Interviewer: The target is an animal protein, mitogen-activated protein kinase kinase kinase MLT-like, possibly just one domain of it: MLFTQLQIEDFEFFEKLGSGSFGSVYRARWISQNKEVAIKKVLSLDKEAEILGVLSHRNIIHFYGAIINAPNFCLITEYAKHGSLHDYLVNHELDFLQILTWSEQIALGISYLHNEAPFTIIHRDLKSKNVVITGDMVVKLCDFGSSRYLDQTTKMSLAGTFPWMAPEVNRKL

The starting binder is a nanobody: QLQLVESGGGLVQAGGSMRLSCAASRNVENYIVGWHRQAPGKQRELVAKIIMFSTYYADSVKGRFTISRDNTKNTVYLQMNSLKVEDTAVYYCAARKSVFSPEYWGQGTQVTVSS

Here is the predicted structure of the unmutated complex.
């Protein structure tokens, strides 16, 4: 696995941001980078880390790395200051232009997953709770725990280009 | 500003068990909390620590000691089983917000393991 490996000591933990079937999420400061992050405790790093590790788009939550010290597995992502779209809409009305802007951003993120990611990814859990809002008022897709690859042939042909895959597989490229 | 008070030490026979408590003056849920010990004539050493949901143990105590936390009581415990004479030491609780933060120390509690 060729993503940044981090240690729990690299962070100063703050409040819990939420809980769900995926586990607990915390706000934290990545001390050496002086950067706010979200830390999601997970049961394993298999599917969600695999998917997040290959994604790079303005409307997809940014992935910094993981803690892989069993049994304590965590995903470290950018912090979305304004929380989920679901919670935001409880307390805010959007004007027409904001609705159009955020709808376009969500559509761009979905298009990226379907057409531009290294292989086609089906989110399978797209809802307002899985769309988050950054401090810059940009919406991003998150929570890829239910996602899957669509094309097995495409997955095999791309296996050696992803840094999180085993080095022996990558050498074929 | 953070005060830590250790308790639960005393005399115990080898093979016995003992539980130490570290009561904090405030919530330490997000702190790095550790148990250290200092035997006569030796340097203070880390025995166990807890960071959120992650724990660490020195090799000399793995499988015998367990650190745990009760956030409703602002208390961190060290359960010590299968005690040995070489576990005899003053045990200190220490806490810090992060690895770059000042560390607060308790006064220590004596643990004496007799043969």
């Amino acid at each position: 696995m060729l993503f940044t490996q981090l240690q729990i000591e690299d962070f100063e933990f703050f409040e819990k941001l939420g809980s769900g079937s995926f586990g607990s999420v915390y706000r934290a400061r990545w001390i050496s980078q002086n950067k706010e992050v979200a830390i999601k405790k997970v049961l394993s790093l298999d599917k969600e880390a695999e998917i997040l590790g290959v994604l790079s788009h303005r409307n997809i939550i940014h992935f910094y790395g993981a803690i892989i010290n069993a049994p304590n597995f965590c995903l470290i992502t950018e912090y979305a200051k304004h929380g989920s779209l679901h919670d935001y809409l409880v307390n805010h009305e959007l004007d027409f232009l904001q609705i159009l802007t955020w709808s376009e951003q969500i559509a761009l993120g979905i298009s990226y997953l379907h057409n531009e990611a290294p292989f086609t990814i089906i989110h399978r859990d797209l809802k307002s709770k899985n769309v988050v809002i950054t401090g810059d008022m940009v919406v991003k897709l998150c929570d890829f725990g239910s996602s899957r690859y669509l094309d097995q042939t495409t997955k095999m042909s791309l296996a050696g280009t992803f840094p999180w895959m085993a080095p022996e597989v990558n050498r074929k490229l | 500003q953070l005060q830590l008070v250790e308790s639960g030490g005393g005399l115990v026979q080898a093979g016995g068990s003992m539980r130490l408590s570290c009561a904090a003056s405030r919530n330490v849920e997000n702190y790095i909390v550790g148990w250290h010990r200092q035997a006569p004539g030796k340097q203070r050493e880390l025995v166990a620590k807890i960071i959120m949901f992650s724990t660490y143990y020195a090799d000399s105590v793995k499988g015998r000691f367990t650190i745990s936390r009760d956030n409703t009581k602002n208390t961190v415990y060290l359960q010590m089983n299968s005690l040995k004479v070489e576990d005899t030491a003053v045990y200190y609780c220490a806490a810090r917000k992060s690895v770059f933060s000042p560390e607060y120390w308790g006064q220590g509690t004596q643990v004496t393991v007799s043969s």

Where does it sit?

Designer: On a site that mixes hydrophobic target residues, including Ile8, Phe13, Phe14, Tyr26 and Ile31, with charged ones such as Glu9, Glu12, Arg29 and Lys41. Numbering runs sequentially along each chain, with no antibody scheme. All structures and effects here are predictions, and real binding may differ.

Interviewer: The first step is F53I, in CDR2. What happens?

Designer: It is predicted to be very harmful. The binder's Phe53 rests against target Ile8, Lys41, Asn72 and Cys74, and with isoleucine the nanobody cannot be placed reliably. A smaller, branched side chain probably cannot cover what the ring covers.

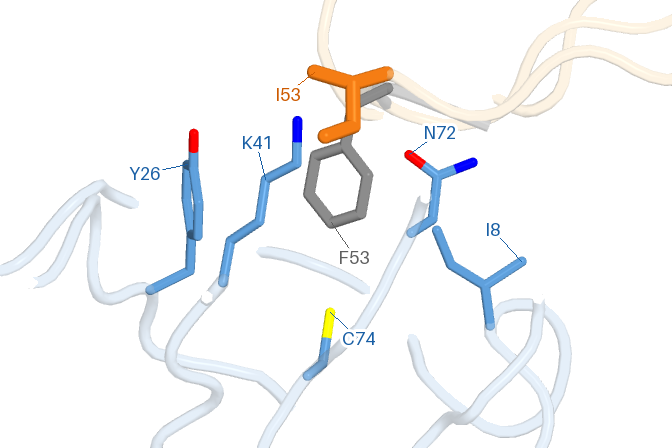
F53I laid onto the earlier pose, with the old side chain gray, the new one orange, and target Ile8, Tyr26, Lys41, Asn72 and Cys74 blue. Each close-up shows one of several predicted models, with close polar atoms joined by dashes; the text goes by what most predictions agree on, which may be fewer bonds.

Interviewer: What about K49H/V99H, in CDR2 and CDR3?

Designer: The predicted effect is strongly negative. Binder Lys49 forms a salt bridge with target Glu9, which binder Val99 also touches. The variant has no dependable fit. Histidine, shorter than lysine and mostly neutral, may lose the bridge, but either mutation could be responsible.

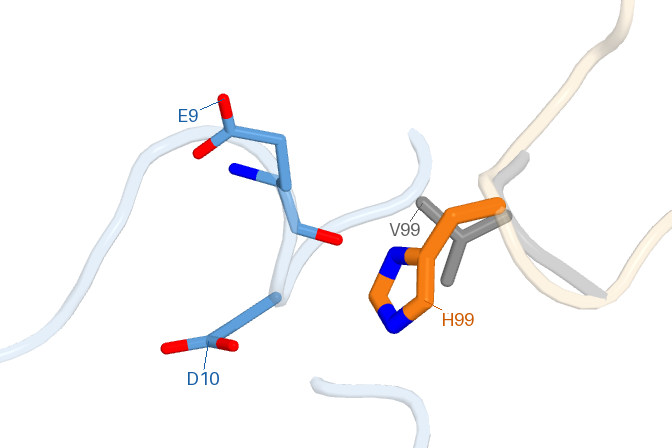
V99H beside target Glu9 and Asp10.

Interviewer: And N30R/K97S, in CDR1 and CDR3?

Designer: This pair is predicted to do great harm. Binder Asn30 touches target Phe13 and hydrogen-bonds to the backbone of Phe14, while binder Lys97 lies along target Glu12 and hydrogen-bonds to the backbone of Phe13. Changing both may release that strand, though the new arrangement is uncertain.

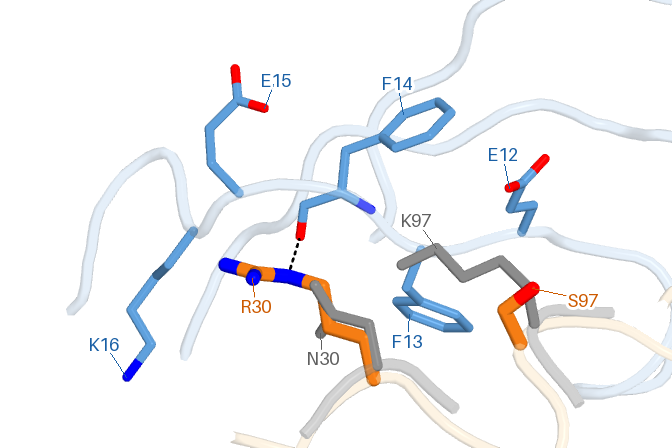
N30R/K97S with target Glu12, Phe13, Phe14, Glu15 and Lys16.

Interviewer: How does F53N/K97D fare?

Designer: It is predicted to be severely harmful, leaving no trustworthy complex. The binder loses its ring at 53 and gains a negative charge where Lys97 meets the acidic target Glu12. Lost packing and repulsion are both plausible causes.

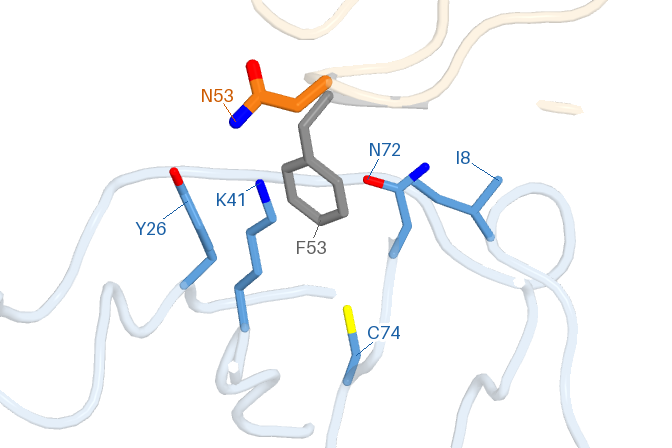
F53N laid onto the earlier pose, among target Ile8, Tyr26, Lys41, Asn72 and Cys74.

Interviewer: What does S54G do in CDR2?

Designer: Its predicted effect is large and negative. Binder Ser54 touches target Ile8, and with glycine the docking becomes uncertain. That contact hardly explains so much damage, although glycine may make the loop too flexible.

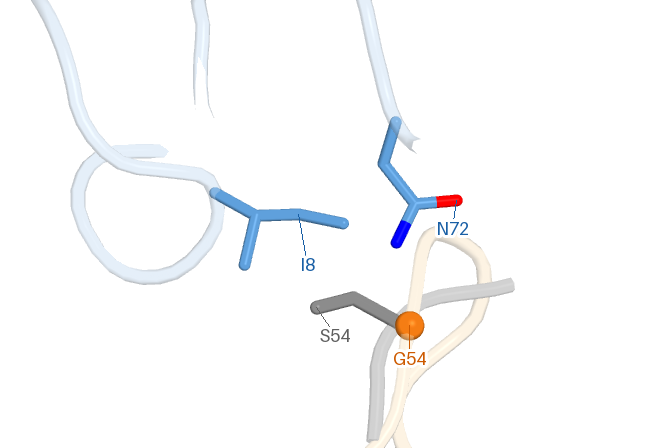
S54G laid onto the earlier pose, near target Ile8 and Asn72.

Interviewer: And I51T, in the same loop?

Designer: It is predicted to be highly harmful. Binder Ile51 sits against target Ile8 and Glu9, whereas the threonine variant has no clear placement. Threonine keeps the branching but is smaller and polar, probably a poor partner for the target's isoleucine.

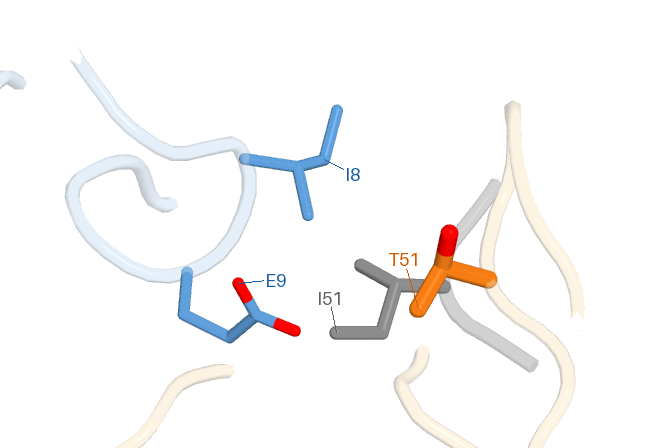
I51T next to target Ile8 and Glu9.

Interviewer: What about F53N alone?

Designer: The predicted effect is sharply negative, so this mutation does damage even without K97D. No convincing arrangement replaces the ring's contacts with target Ile8, Lys41, Asn72 and Cys74. Since hydrophobic isoleucine also fails, the position seems to need a broad aromatic surface.

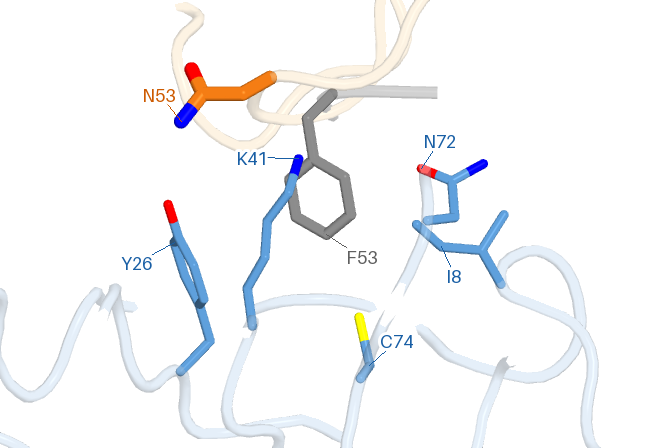
F53N with target Ile8, Tyr26, Lys41, Asn72 and Cys74.

Interviewer: Next is S54Y/S98A, in CDR2 and CDR3.

Designer: That is predicted to be harmful. Binder Ser54 touches target Ile8 and binder Ser98 touches target Glu12, but their replacements cannot be located with confidence. Added bulk at 54 or the lost hydroxyl at 98 could matter. The starting design remains the current lead.

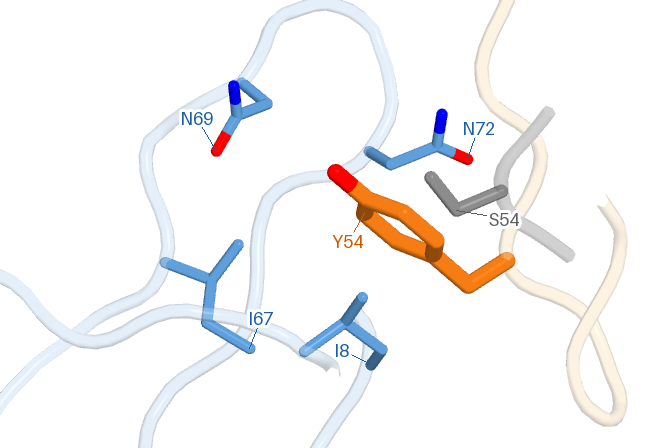
S54Y near target Ile8, Ile67, Asn69 and Asn72.

Interviewer: And N30L/K97R?

Designer: The pair is predicted to be helpful, and both mutations enter the current lead. Binder Leu30 gives up asparagine's backbone hydrogen bond and nestles against target Phe13 and Phe14. Binder Arg97 keeps lysine's contacts and adds a salt bridge to target Glu12. Hydrocarbon suits those rings and arginine suits that acid, but this step cannot divide the credit.

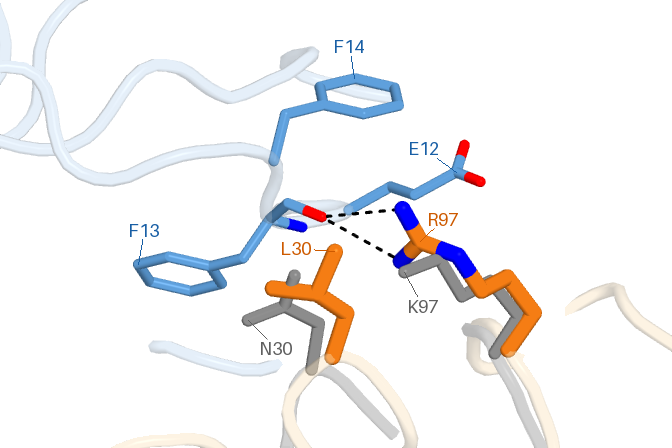
N30L/K97R with target Glu12, Phe13 and Phe14.

Interviewer: On that background, what does V99I do?

Designer: It is predicted to be harmless, with no real gain, so valine stays. Both side chains touch target Glu9, and the extra carbon finds no new partner.

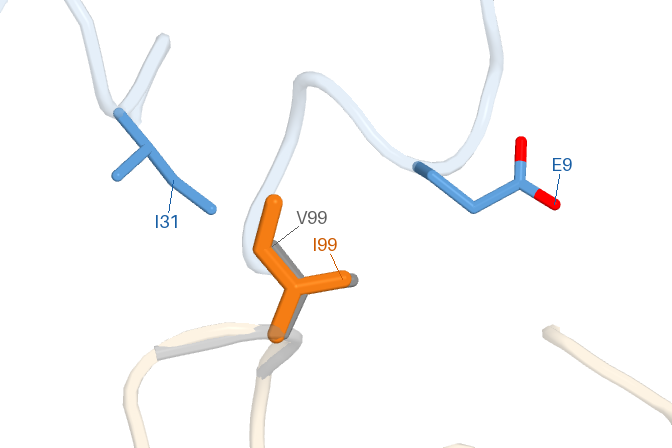
V99I beside target Glu9 and Ile31.

Interviewer: How about S54I?

Designer: The predicted effect is negative. Binder Ile54 keeps serine's contact with target Ile8 and also reaches Asn69 and Asn72. More contact need not help: a bulky hydrophobic group may sit poorly beside those polar amides.

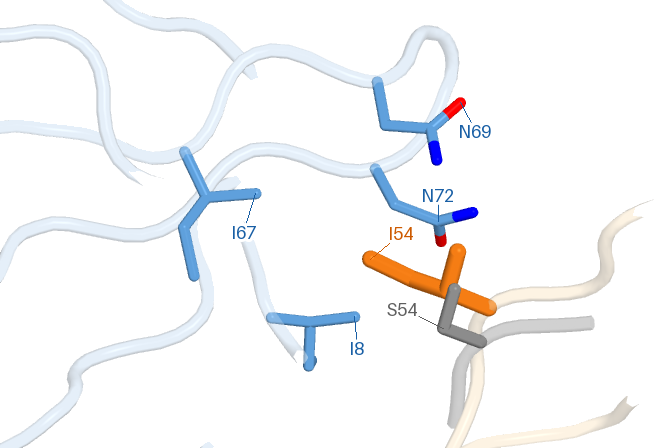
S54I among target Ile8, Ile67, Asn69 and Asn72.

Interviewer: What comes of L30Y/R97I?

Designer: A strongly negative predicted effect, with the binder's position left unresolved. Isoleucine cannot reproduce arginine's salt bridge to target Glu12 or offer a side-chain hydrogen bond. Tyrosine may also be too large for leucine's place against target Phe13 and Phe14. Their shares are unknown.

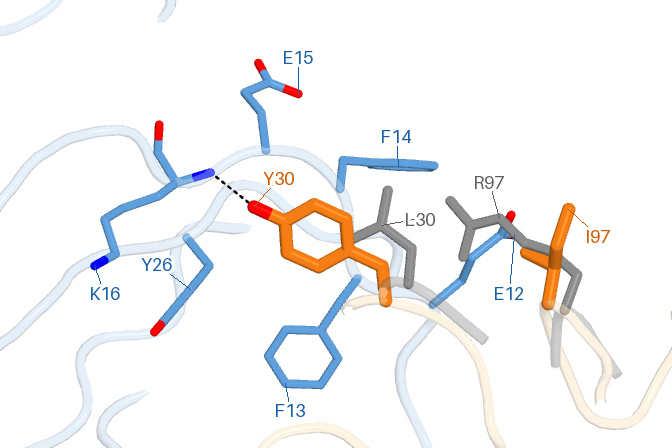
L30Y/R97I with target Glu12, Phe13, Phe14, Glu15, Lys16 and Tyr26.

Interviewer: And L30I?

Designer: It is predicted to be harmful. Isoleucine meets target Phe13 and Phe14 just as leucine does, so the contacts give no explanation. Branching nearer the backbone may fit the rings less well.

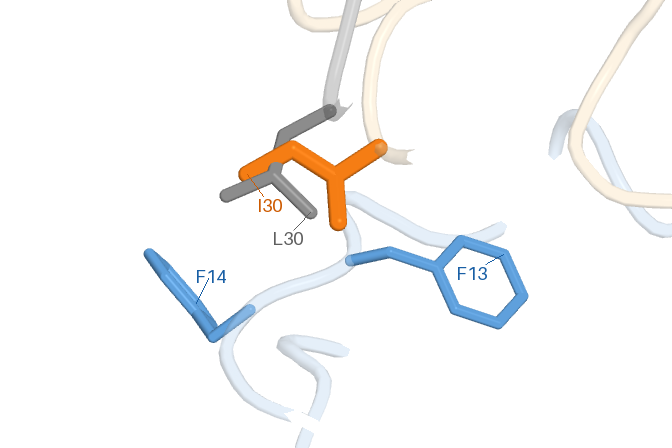
L30I against target Phe13 and Phe14.

Interviewer: What about the opposite swap in CDR2, I51L?

Designer: Here too the predicted effect is negative. Either residue touches target Ile8 and Glu9, so the cause is unclear. Taken with I51T, it suggests that both shape and hydrophobicity matter here.

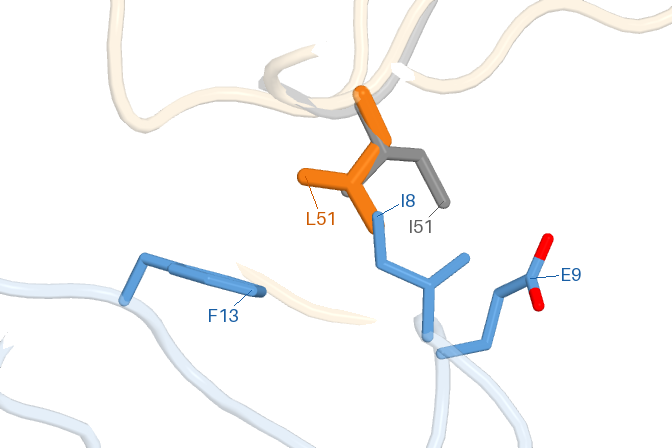
I51L near target Ile8, Glu9 and Phe13.

Interviewer: Next door is M52F. How does that go?

Designer: It is predicted to be very harmful. Binder Met52 lies against target Phe13 and Tyr26, and no reliable complex emerges with phenylalanine. Flexible methionine can probably adapt to those rings where a rigid ring cannot.

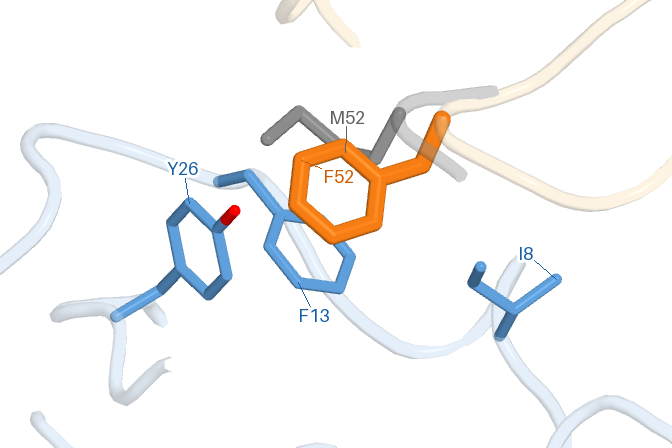
M52F with target Ile8, Phe13 and Tyr26.

Interviewer: And R97V?

Designer: The predicted effect is heavily negative, and the docking is in doubt. Short, uncharged valine presumably loses arginine's salt bridge to target Glu12 and its hydrogen bond to the Phe13 backbone. This fits the poor results of the pairs carrying serine, aspartate or isoleucine here.

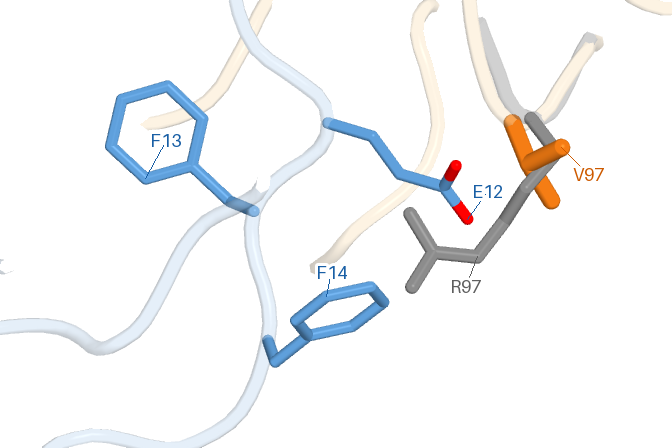
R97V beside target Glu12, Phe13 and Phe14.

Interviewer: What does F53W do?

Designer: It is predicted to be helpful and is carried forward. In the N30L/K97R background, binder Phe53 already reaches target Phe13 and Tyr26 as well as Ile8, Lys41, Asn72 and Cys74. Tryptophan has the same partners, so its larger ring system probably fills the space more completely.

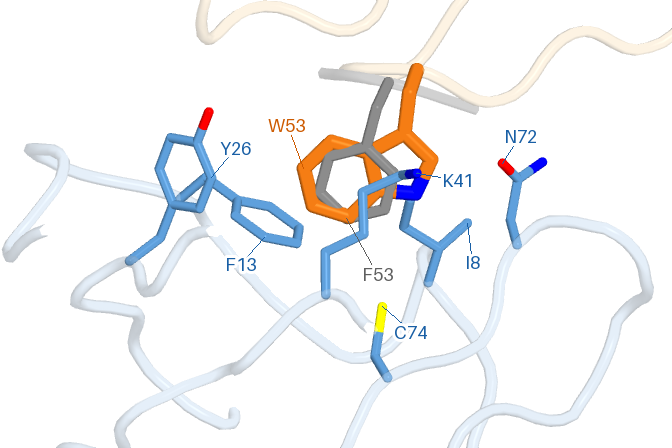
F53W among target Ile8, Phe13, Tyr26, Lys41, Asn72 and Cys74.

Interviewer: And F100D, in CDR3?

Designer: The predicted effect is positive, and it joins the current lead. Binder Phe100 touches only target Ile31. Aspartate keeps that contact and forms a salt bridge with target Arg29. It also comes near the like-charged target Glu12, but the attraction apparently outweighs the repulsion.

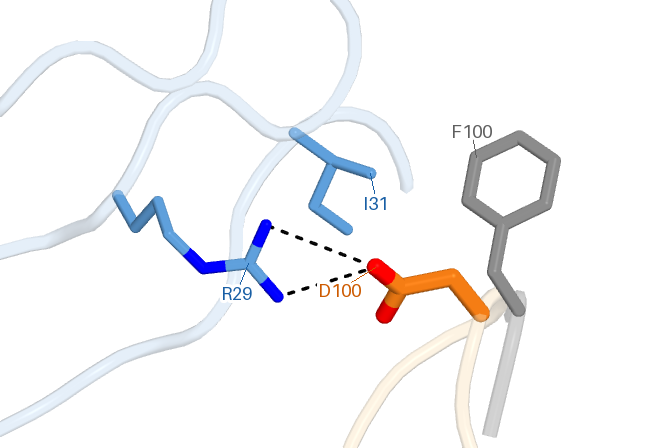
F100D with target Arg29 and Ile31.

Interviewer: Which variant ranks highest overall?

Designer: N30L/F53W/K97R/F100D, which ranks far above the start and has a confidently predicted interface: QLQLVESGGGLVQAGGSMRLSCAASRNVELYIVGWHRQAPGKQRELVAKIIMWSTYYADSVKGRFTISRDNTKNTVYLQMNSLKVEDTAVYYCAARRSVDSPEYWGQGTQVTVSS

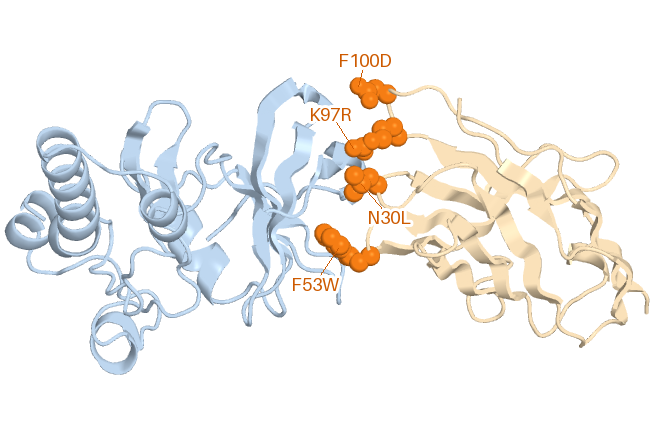
The whole final complex, with the target pale blue, the binder pale orange and the side chains that differ from the start as orange spheres.

Interviewer: So what does this target want from a binder?

Designer: The predictions favor a closely fitted hydrophobic patch with matched charges around it. CDR2 supplies most of the patch: a large aromatic at 53, preferably tryptophan, flexible methionine at 52 against target Phe13 and Tyr26, and isoleucine at 51 and small, polar serine at 54 against target Ile8. In CDR1, leucine at 30 covers target Phe13 and Phe14, though its gain appears only together with K97R.

For charge, they favor binder Lys49 facing target Glu9, binder Arg97 holding target Glu12 and the Phe13 backbone, and binder Asp100 facing target Arg29. Binder position 99 accepts valine or isoleucine, while the roles of its Lys49 and Ser98 are never isolated.

They disfavor smaller, nonaromatic residues at 53, short neutral or acidic ones at 97, phenylalanine at 52, threonine at 51, and glycine or bulk at 54. Even exchanging leucine and isoleucine at 30 or 51 carries a predicted cost, so side chains there appear to need a matching shape as well as matching chemistry.